# Designing a minibinder against a Bacteroidota endonuclease

The target is an endonuclease from Bacteroidota, or possibly one domain of it: MHYIYAIKSEKDGRIYVGMSMDYQKRVIEHNSGKTKSTKGYLPWKLIYVERVLTRIEARTREKFLKAGSGKEFLKGLDLQNAPIVQWIE

The starting binder has 73 residues: HKVPMRVVATRLTENEARLVIELGKTIIIPNISGVKGMSDEEFDRRVRRIARAVARSKGVNEVDIELEVREAQ

Predicted starting complex, target first:
Amino acid sequence: MHYIYAIKSEKDGRIYVGMSMDYQKRVIEHNSGKTKSTKGYLPWKLIYVERVLTRIEARTREKFLKAGSGKEFLKGLDLQNAPIVQWIE
Amino acid sequence: HKVPMRVVATRLTENEARLVIELGKTIIIPNISGVKGMSDEEFDRRVRRIARAVARSKGVNEVDIELEVREAQ
């Protein structure tokens, strides 16, 4: 069973989107500094998890969440920095 | 035409909540912050706003939201 997850850097606020069968373990690995693409921006906070059922769904969702509009959606989930961006209802 | 959507919002601390969303599949938002001082009505509106944004991100424009709010044990 696969999940798409998103983590937000507490260092500079950037978003990383990944896919894993065990997203909790992957977040621990990211925060341990073992992953080249994410080790420079520790620590990371898990902000979103989505179960994906098919390979096509996984690819579609990952592509959306990595794109600008998807990252704006993800950043809007963290209210500590009260977003200026207006949410569309 | 509305798609049913179930949301369980668990208050974790005075400033933090977790959302578990069922919309054909499970979506988890492990920690939303910035809810300190919200009335129950403000919290309900905020959670429903987030739920609709999640639905729209998946191409679902109209949802019938069943919301349950819980306190952490």

The site combines a target strand, Lys45 to Arg51, with neighboring helices that carry charged Glu57 and Arg61 and nonpolar Phe64, Phe73 and Leu77. The binder's third strand pairs with the target strand, while its first helix lies against the helical surface.

All structures here are modeled, and every verdict on binding is a prediction drawn from those models rather than a measurement. Each step mutates the best binder so far, called the template, and is compared with it.

## 1. What does Lys25Asp + Ser33Thr do?

The pair is predicted to bind better and becomes the template. In a binder loop, Lys25 forms a salt bridge with target Glu57. Asp25 instead rests against target Val52, near the like charges of Glu50 and Glu57. On the third strand, Ser33 contacts target Gln80, whereas Thr33 only grazes target Lys45.

Trading a salt bridge for possible repulsion looks costly, so these contacts do not explain the gain. Neither mutation can be credited alone.

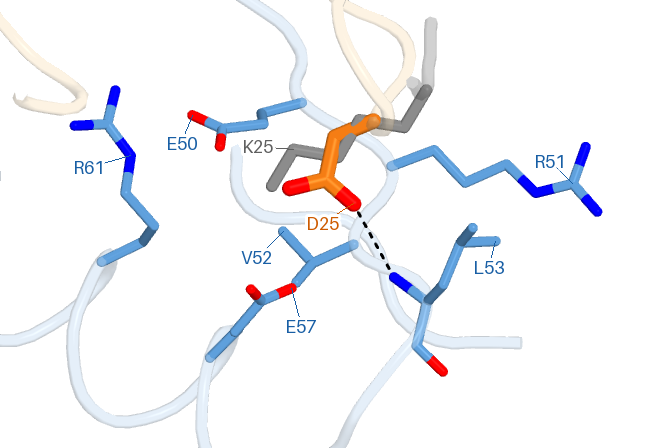
Lys25Asp is shown near target Glu50, Val52 and Glu57, with the old side chain gray, the new one orange and target residues blue. Each close-up shows one of several predicted models, with close polar atoms joined by dashes; some don't hold up in repeat predictions, and the text doesn't count them.

## 2. How does Ser57Asp fare in the helix?

It is predicted to be very damaging, and the template stays. Ser57 hydrogen-bonds to target Arg61 through both backbone and side chain, and nestles against target Phe64 and Phe73. The variant cannot be placed reliably on the target. Although aspartate might seem a good partner for arginine, a larger, charged group probably fits poorly beside these aromatic rings.

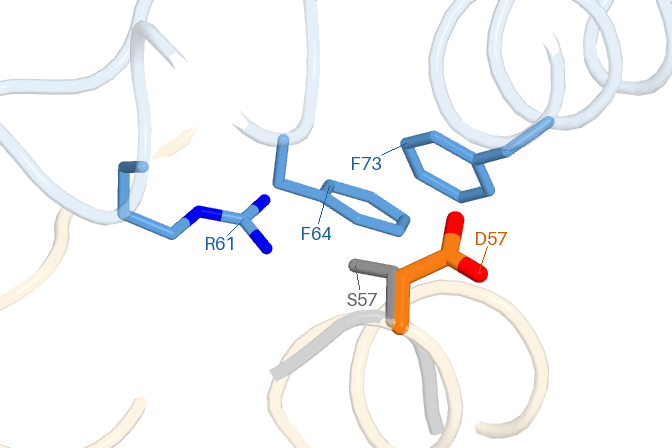
Ser57Asp is laid onto the earlier pose, beside target Arg61, Phe64 and Phe73.

## 3. What happens with Ile27Leu?

This variant is predicted to bind far worse and is dropped. Ile27, on the third strand, lies against target Tyr48 and Glu50. Leu27 loses that packing and instead makes a backbone hydrogen bond with target Arg51. The two side chains are equal in size but branch at different carbons, which suggests that shape matters here in this template.

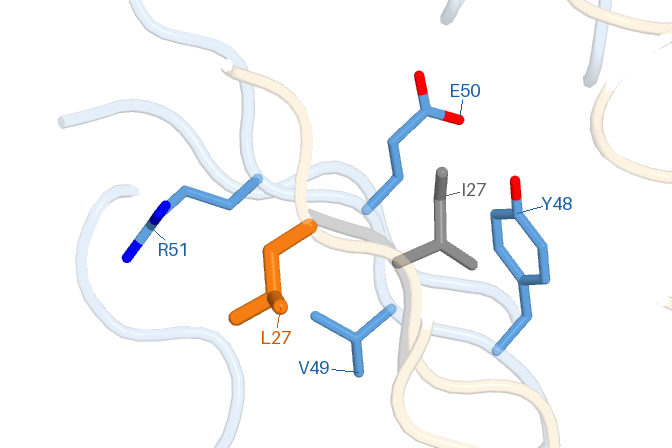
Ile27Leu appears with target Tyr48, Val49, Glu50 and Arg51.

## 4. What about Ile27Thr?

It is expected to hurt greatly, so Ile27 remains. The packing against target Tyr48 and Glu50 gives way to a model with no dependable binding arrangement. Threonine branches close to the backbone, as isoleucine does, but it is shorter and polar. That branching, generally welcome in strands, is apparently not enough.

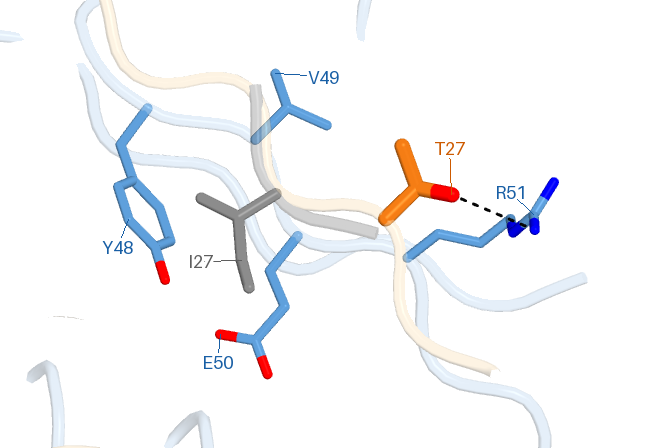
Ile27Thr is shown along the target strand from Tyr48 to Arg51.

## 5. What is the effect of Arg46Tyr?

The mutation is predicted to be tolerated, with no clear gain, and is not kept. Arg46, in the binder helix, has no consistent target partner in this template. Tyr46 reaches target Leu79. An aromatic ring suits a leucine neighbor, but an added contact need not improve the interface as a whole.

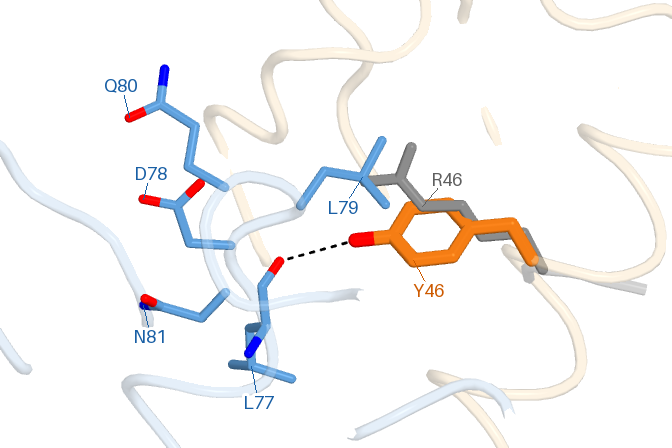
Arg46Tyr is drawn with target Leu77 through Asn81, including Leu79.

## 6. How does Val20Lys + Ile28Val compare?

The combination is computed to be unfavorable and is set aside. Position 20, on the binder's second strand, makes no lasting target contact with either side chain. On the third strand, Val28 keeps the backbone hydrogen bond that Ile28 makes with target Val49.

The contacts leave the loss unexplained. The new charge or the shorter side chain may unsettle the binder's own fold.

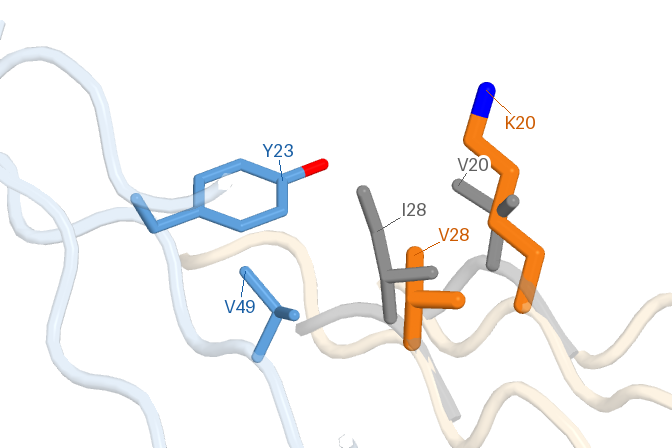
Ile28Val + Val20Lys is shown with target Tyr23 and Val49.

## 7. What follows from Ile28Met + Pro30Tyr?

Together they are predicted to be very harmful, leaving the template unchanged. Both sit on the pairing strand, where Ile28 bonds to the backbone of target Val49 and Pro30 leans on target Leu46 and Ile47. The variant finds no trustworthy placement. A flexible methionine or a bulky tyrosine could disturb the pairing, but their effects cannot be separated.

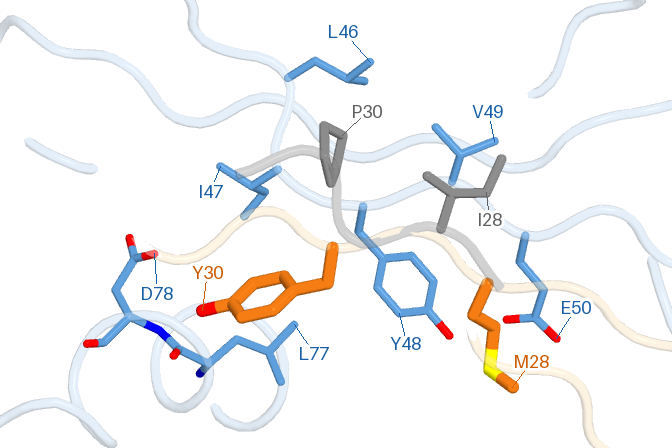
Pro30Tyr + Ile28Met is laid onto the earlier pose, near target Leu46, Ile47, Val49 and Leu77.

## 8. What does Ile29Tyr change?

The design is predicted to bind much worse and is discarded. Ile29, on the third strand, makes a nonpolar contact with target Leu77. Tyr29 instead touches target Val49 and bonds to its backbone.

The binder also shifts. Its backbone bond to target Arg51 passes from Thr26 to Ile27, and Ile27 leaves target Tyr48. Binder Thr26 meets target Glu50, while Asp25 moves away from that charge to target Leu53. The large ring may not fit where isoleucine sits.

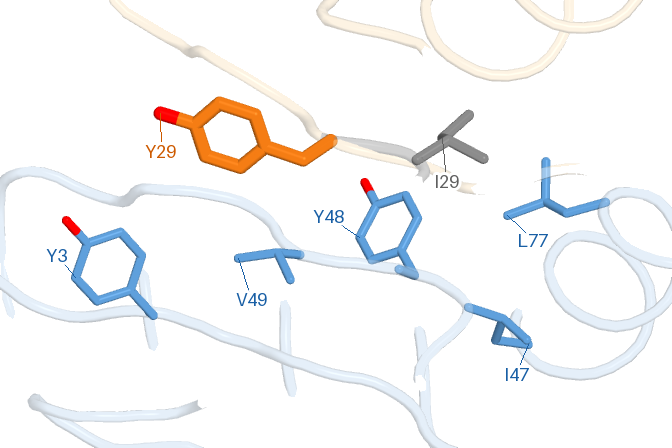
Ile29Tyr appears among target Tyr3, Ile47, Tyr48, Val49 and Leu77.

## 9. How does Ser57Asn fare?

It is computed to be strongly unfavorable, so serine stays. In the helix, Asn57 retains a hydrogen bond to target Arg61 and contact with target Phe64 and Phe73, but its backbone no longer bonds to Arg61. The binder shifts as in step 8.

Neutral asparagine and charged aspartate both do badly, so charge cannot be the whole explanation. The likelier common cause is that both are larger than serine.

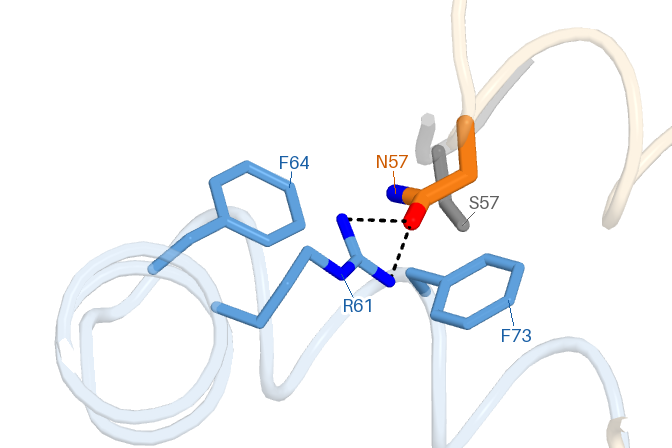
Ser57Asn is shown beside target Arg61, Phe64 and Phe73.

## 10. What happens with Pro30Ile?

This mutation is predicted to be advantageous and joins the template. Pro30 contacts target Leu46 and Ile47, whereas Ile30 settles against target Tyr48 and Leu77. Isoleucine favors strands, offers a nonpolar surface to those neighbors and has the backbone NH that proline lacks. Any of these could contribute.

The pose shifts here too. Binder Asp25 leaves target Glu50 for Leu53, and binder Thr26 lies against Glu50. Ile27 gives up target Tyr48 and takes over the backbone bond to target Arg51. Steps 8 and 9 share these changes, so the shift alone cannot explain the gain.

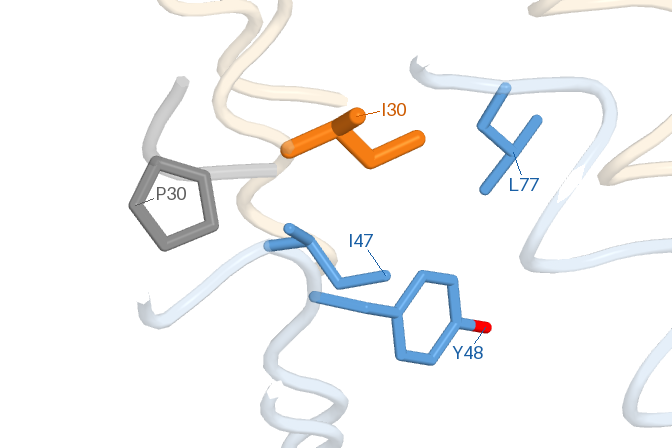
Pro30Ile is shown with the old binder laid onto the new pose, near target Ile47, Tyr48 and Leu77.

## 11. What does Arg49His + Ile50Thr do?

These helix mutations are expected to hurt and are not kept. Neither Arg49 nor His49 holds a steady target contact. Ile50 presses against target Leu77, which the smaller, polar Thr50 scarcely reaches. Lost nonpolar packing is a plausible cause, though an effect of His49 cannot be excluded.

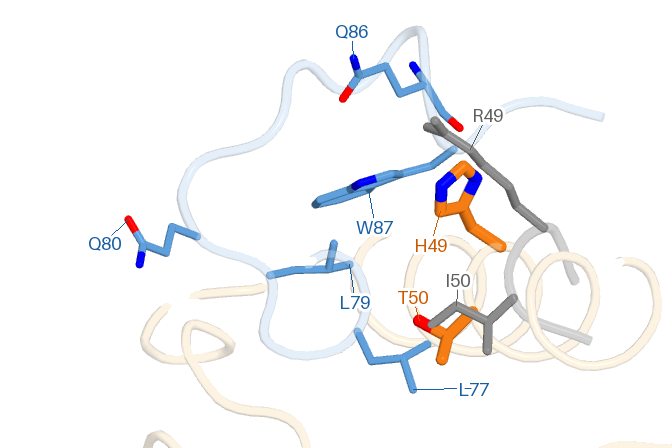
Arg49His + Ile50Thr is drawn with target Leu77, Leu79, Gln80, Gln86 and Trp87.

## 12. How does Ile27Val + Ile30Lys compare?

The pair is predicted to be severely damaging, and the template stands. On the pairing strand, Ile27 meets target Arg51 through both backbone bonding and packing, while Ile30 contacts target Tyr48 and Leu77. The variant's position is too uncertain to assign new contacts. Lysine would put a charge against a largely nonpolar patch, and valine would offer Arg51 less surface. Either might be responsible.

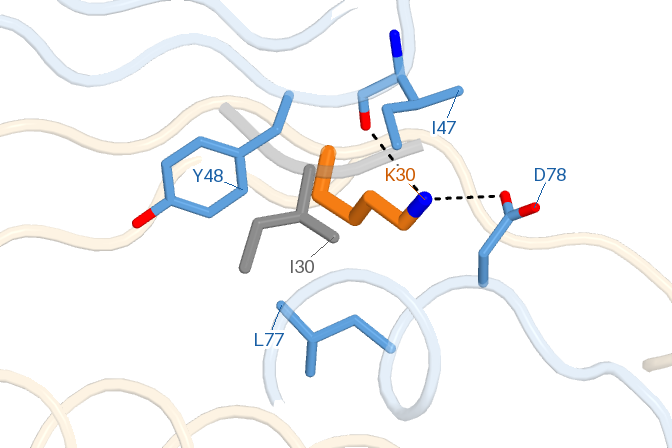
Ile30Lys appears near target Ile47, Tyr48, Leu77 and Asp78.

## 13. What is the effect of Ile27Lys?

The variant is predicted to bind worse and is dropped. Lys27 preserves both the backbone hydrogen bond and the packing that Ile27 has with target Arg51, but it brings a positive charge close to that arginine. With those contacts intact, repulsion is the likely cost.

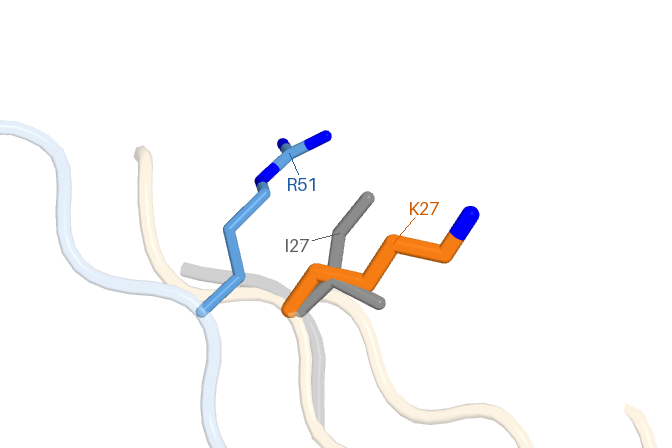
Ile27Lys is shown next to target Arg51.

## 14. What follows from Ile27Leu + Val69Leu?

The pair is predicted to be helpful and becomes the template. Like isoleucine, Leu27 bonds to the backbone of target Arg51 and lies against that residue. Position 69, on the binder's fourth strand, has no regular target contact before or after. The contacts therefore do not reveal where the gain arises.

Compare step 3, where Ile27Leu alone is predicted to be very harmful. Since Pro30Ile, position 27 packs against target Arg51 instead of Tyr48 and Glu50, a setting that may accept leucine more readily. Leu69 might also improve the binder's internal packing.

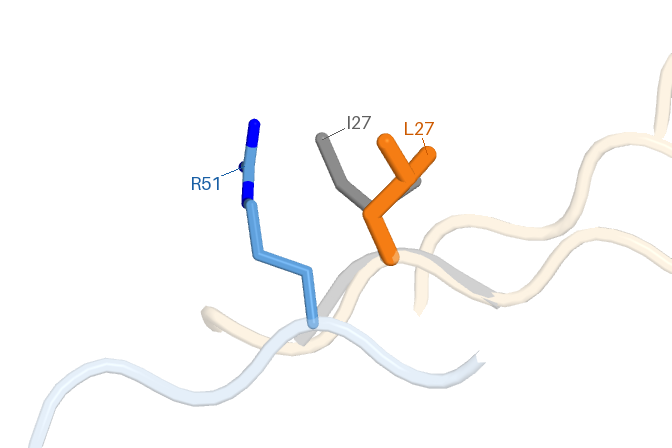
Ile27Leu is shown next to target Arg51.

## 15. What does Gly34Gln + Lys58Asn change?

This combination is computed to be highly unfavorable and is set aside. In a binder loop, Gly34 brushes target Asn81, and Gln34 makes similarly faint contact with target Asp78. In the helix, Lys58 forms salt bridges with target Glu50 and Glu57 and lies along target Arg61 despite their like charges. Asn58 loses the bridges and hardly reaches Arg61.

Binder Ile50 gains contact with target Leu77, without making up the loss. The missing salt bridges are the likeliest cause, although replacing a flexible glycine may also matter.

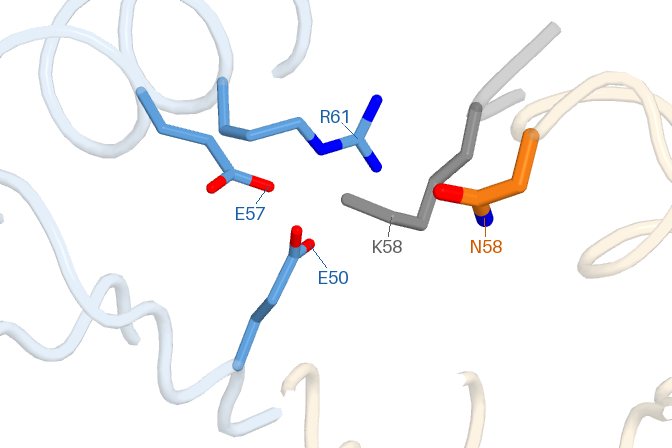
Lys58Asn is drawn with target Glu50, Glu57 and Arg61.

## 16. How does Val8Ile + Val47Ala fare?

The pair is predicted to be harmless but no better, so it is not carried forward. Position 8 on the first strand and position 47 in the helix have no persistent target contacts in either form. Elsewhere, binder Ile50 gains contact with target Leu77, while binder Arg46 loses target Gln80. These small rearrangements may offset each other.

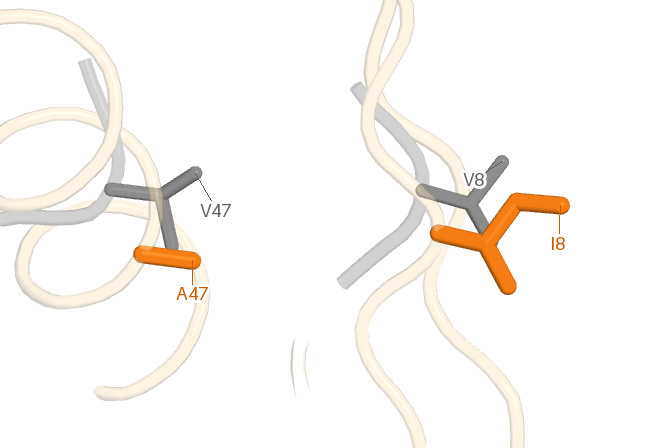
Val8Ile + Val47Ala is shown with no target residue close enough to draw.

## 17. What happens with Glu42Gln?

It is predicted to be essentially neutral, and the template is retained. Neither Glu42 nor Gln42, in the helix, engages the target steadily, so this charge appears to matter little. Binder Arg46 picks up a hydrogen bond to the backbone of target Leu77 without an evident benefit.

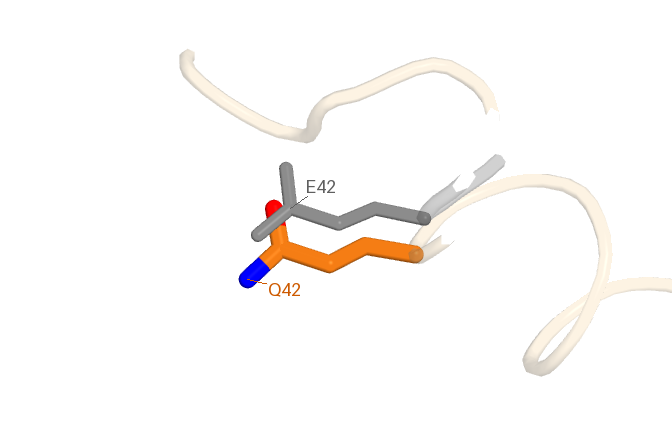
Glu42Gln is shown with no target residue near enough to include.

## The resulting design and what the target favors

The best design comes from step 14 and carries Lys25Asp + Ile27Leu + Pro30Ile + Ser33Thr + Val69Leu. It is predicted to bind far better than the start, and its interface is modeled with confidence.

Its sequence is: HKVPMRVVATRLTENEARLVIELGDTLIIINITGVKGMSDEEFDRRVRRIARAVARSKGVNEVDIELELREAQ

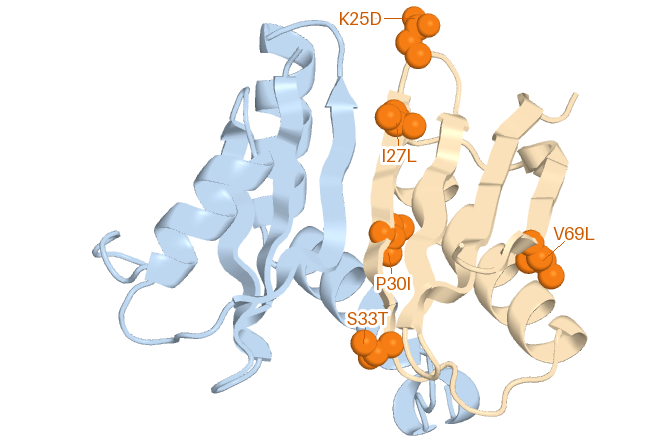
The whole final complex shows the target in pale blue and the binder in pale orange, with side chains that differ from the start as orange spheres.

The predictions favor a binder strand paired with the target strand, with backbone hydrogen bonds from binder Leu27, Ile29 and Asn31 to target Arg51, Val49 and Ile47, respectively. Its central side chains are best kept nonpolar and aliphatic: Leu27 against target Arg51, Ile28 against target Tyr48 and Glu50, and Ile30 against target Tyr48 and Leu77.

In the binder helix, they favor compact nonpolar Ala53 and Val54 against target Phe73, and probably a nonpolar residue at 50 near target Leu77. Position 57 suits a small serine that bonds to target Arg61 beside the aromatic rings. Position 58 appears to need a long, positive side chain that reaches target Glu50 and Glu57.

The predictions argue against lysine at binder position 27 and, as tested before the pose shifts, threonine at 27, tyrosine at 29 and aspartate or asparagine at 57. Lysine or tyrosine at 30, threonine at 50 and asparagine at 58 are also suspect, though each appears only alongside another mutation. Preferences along the strand may depend on how it lines up with the target, so they are worth rechecking whenever the modeled pose moves.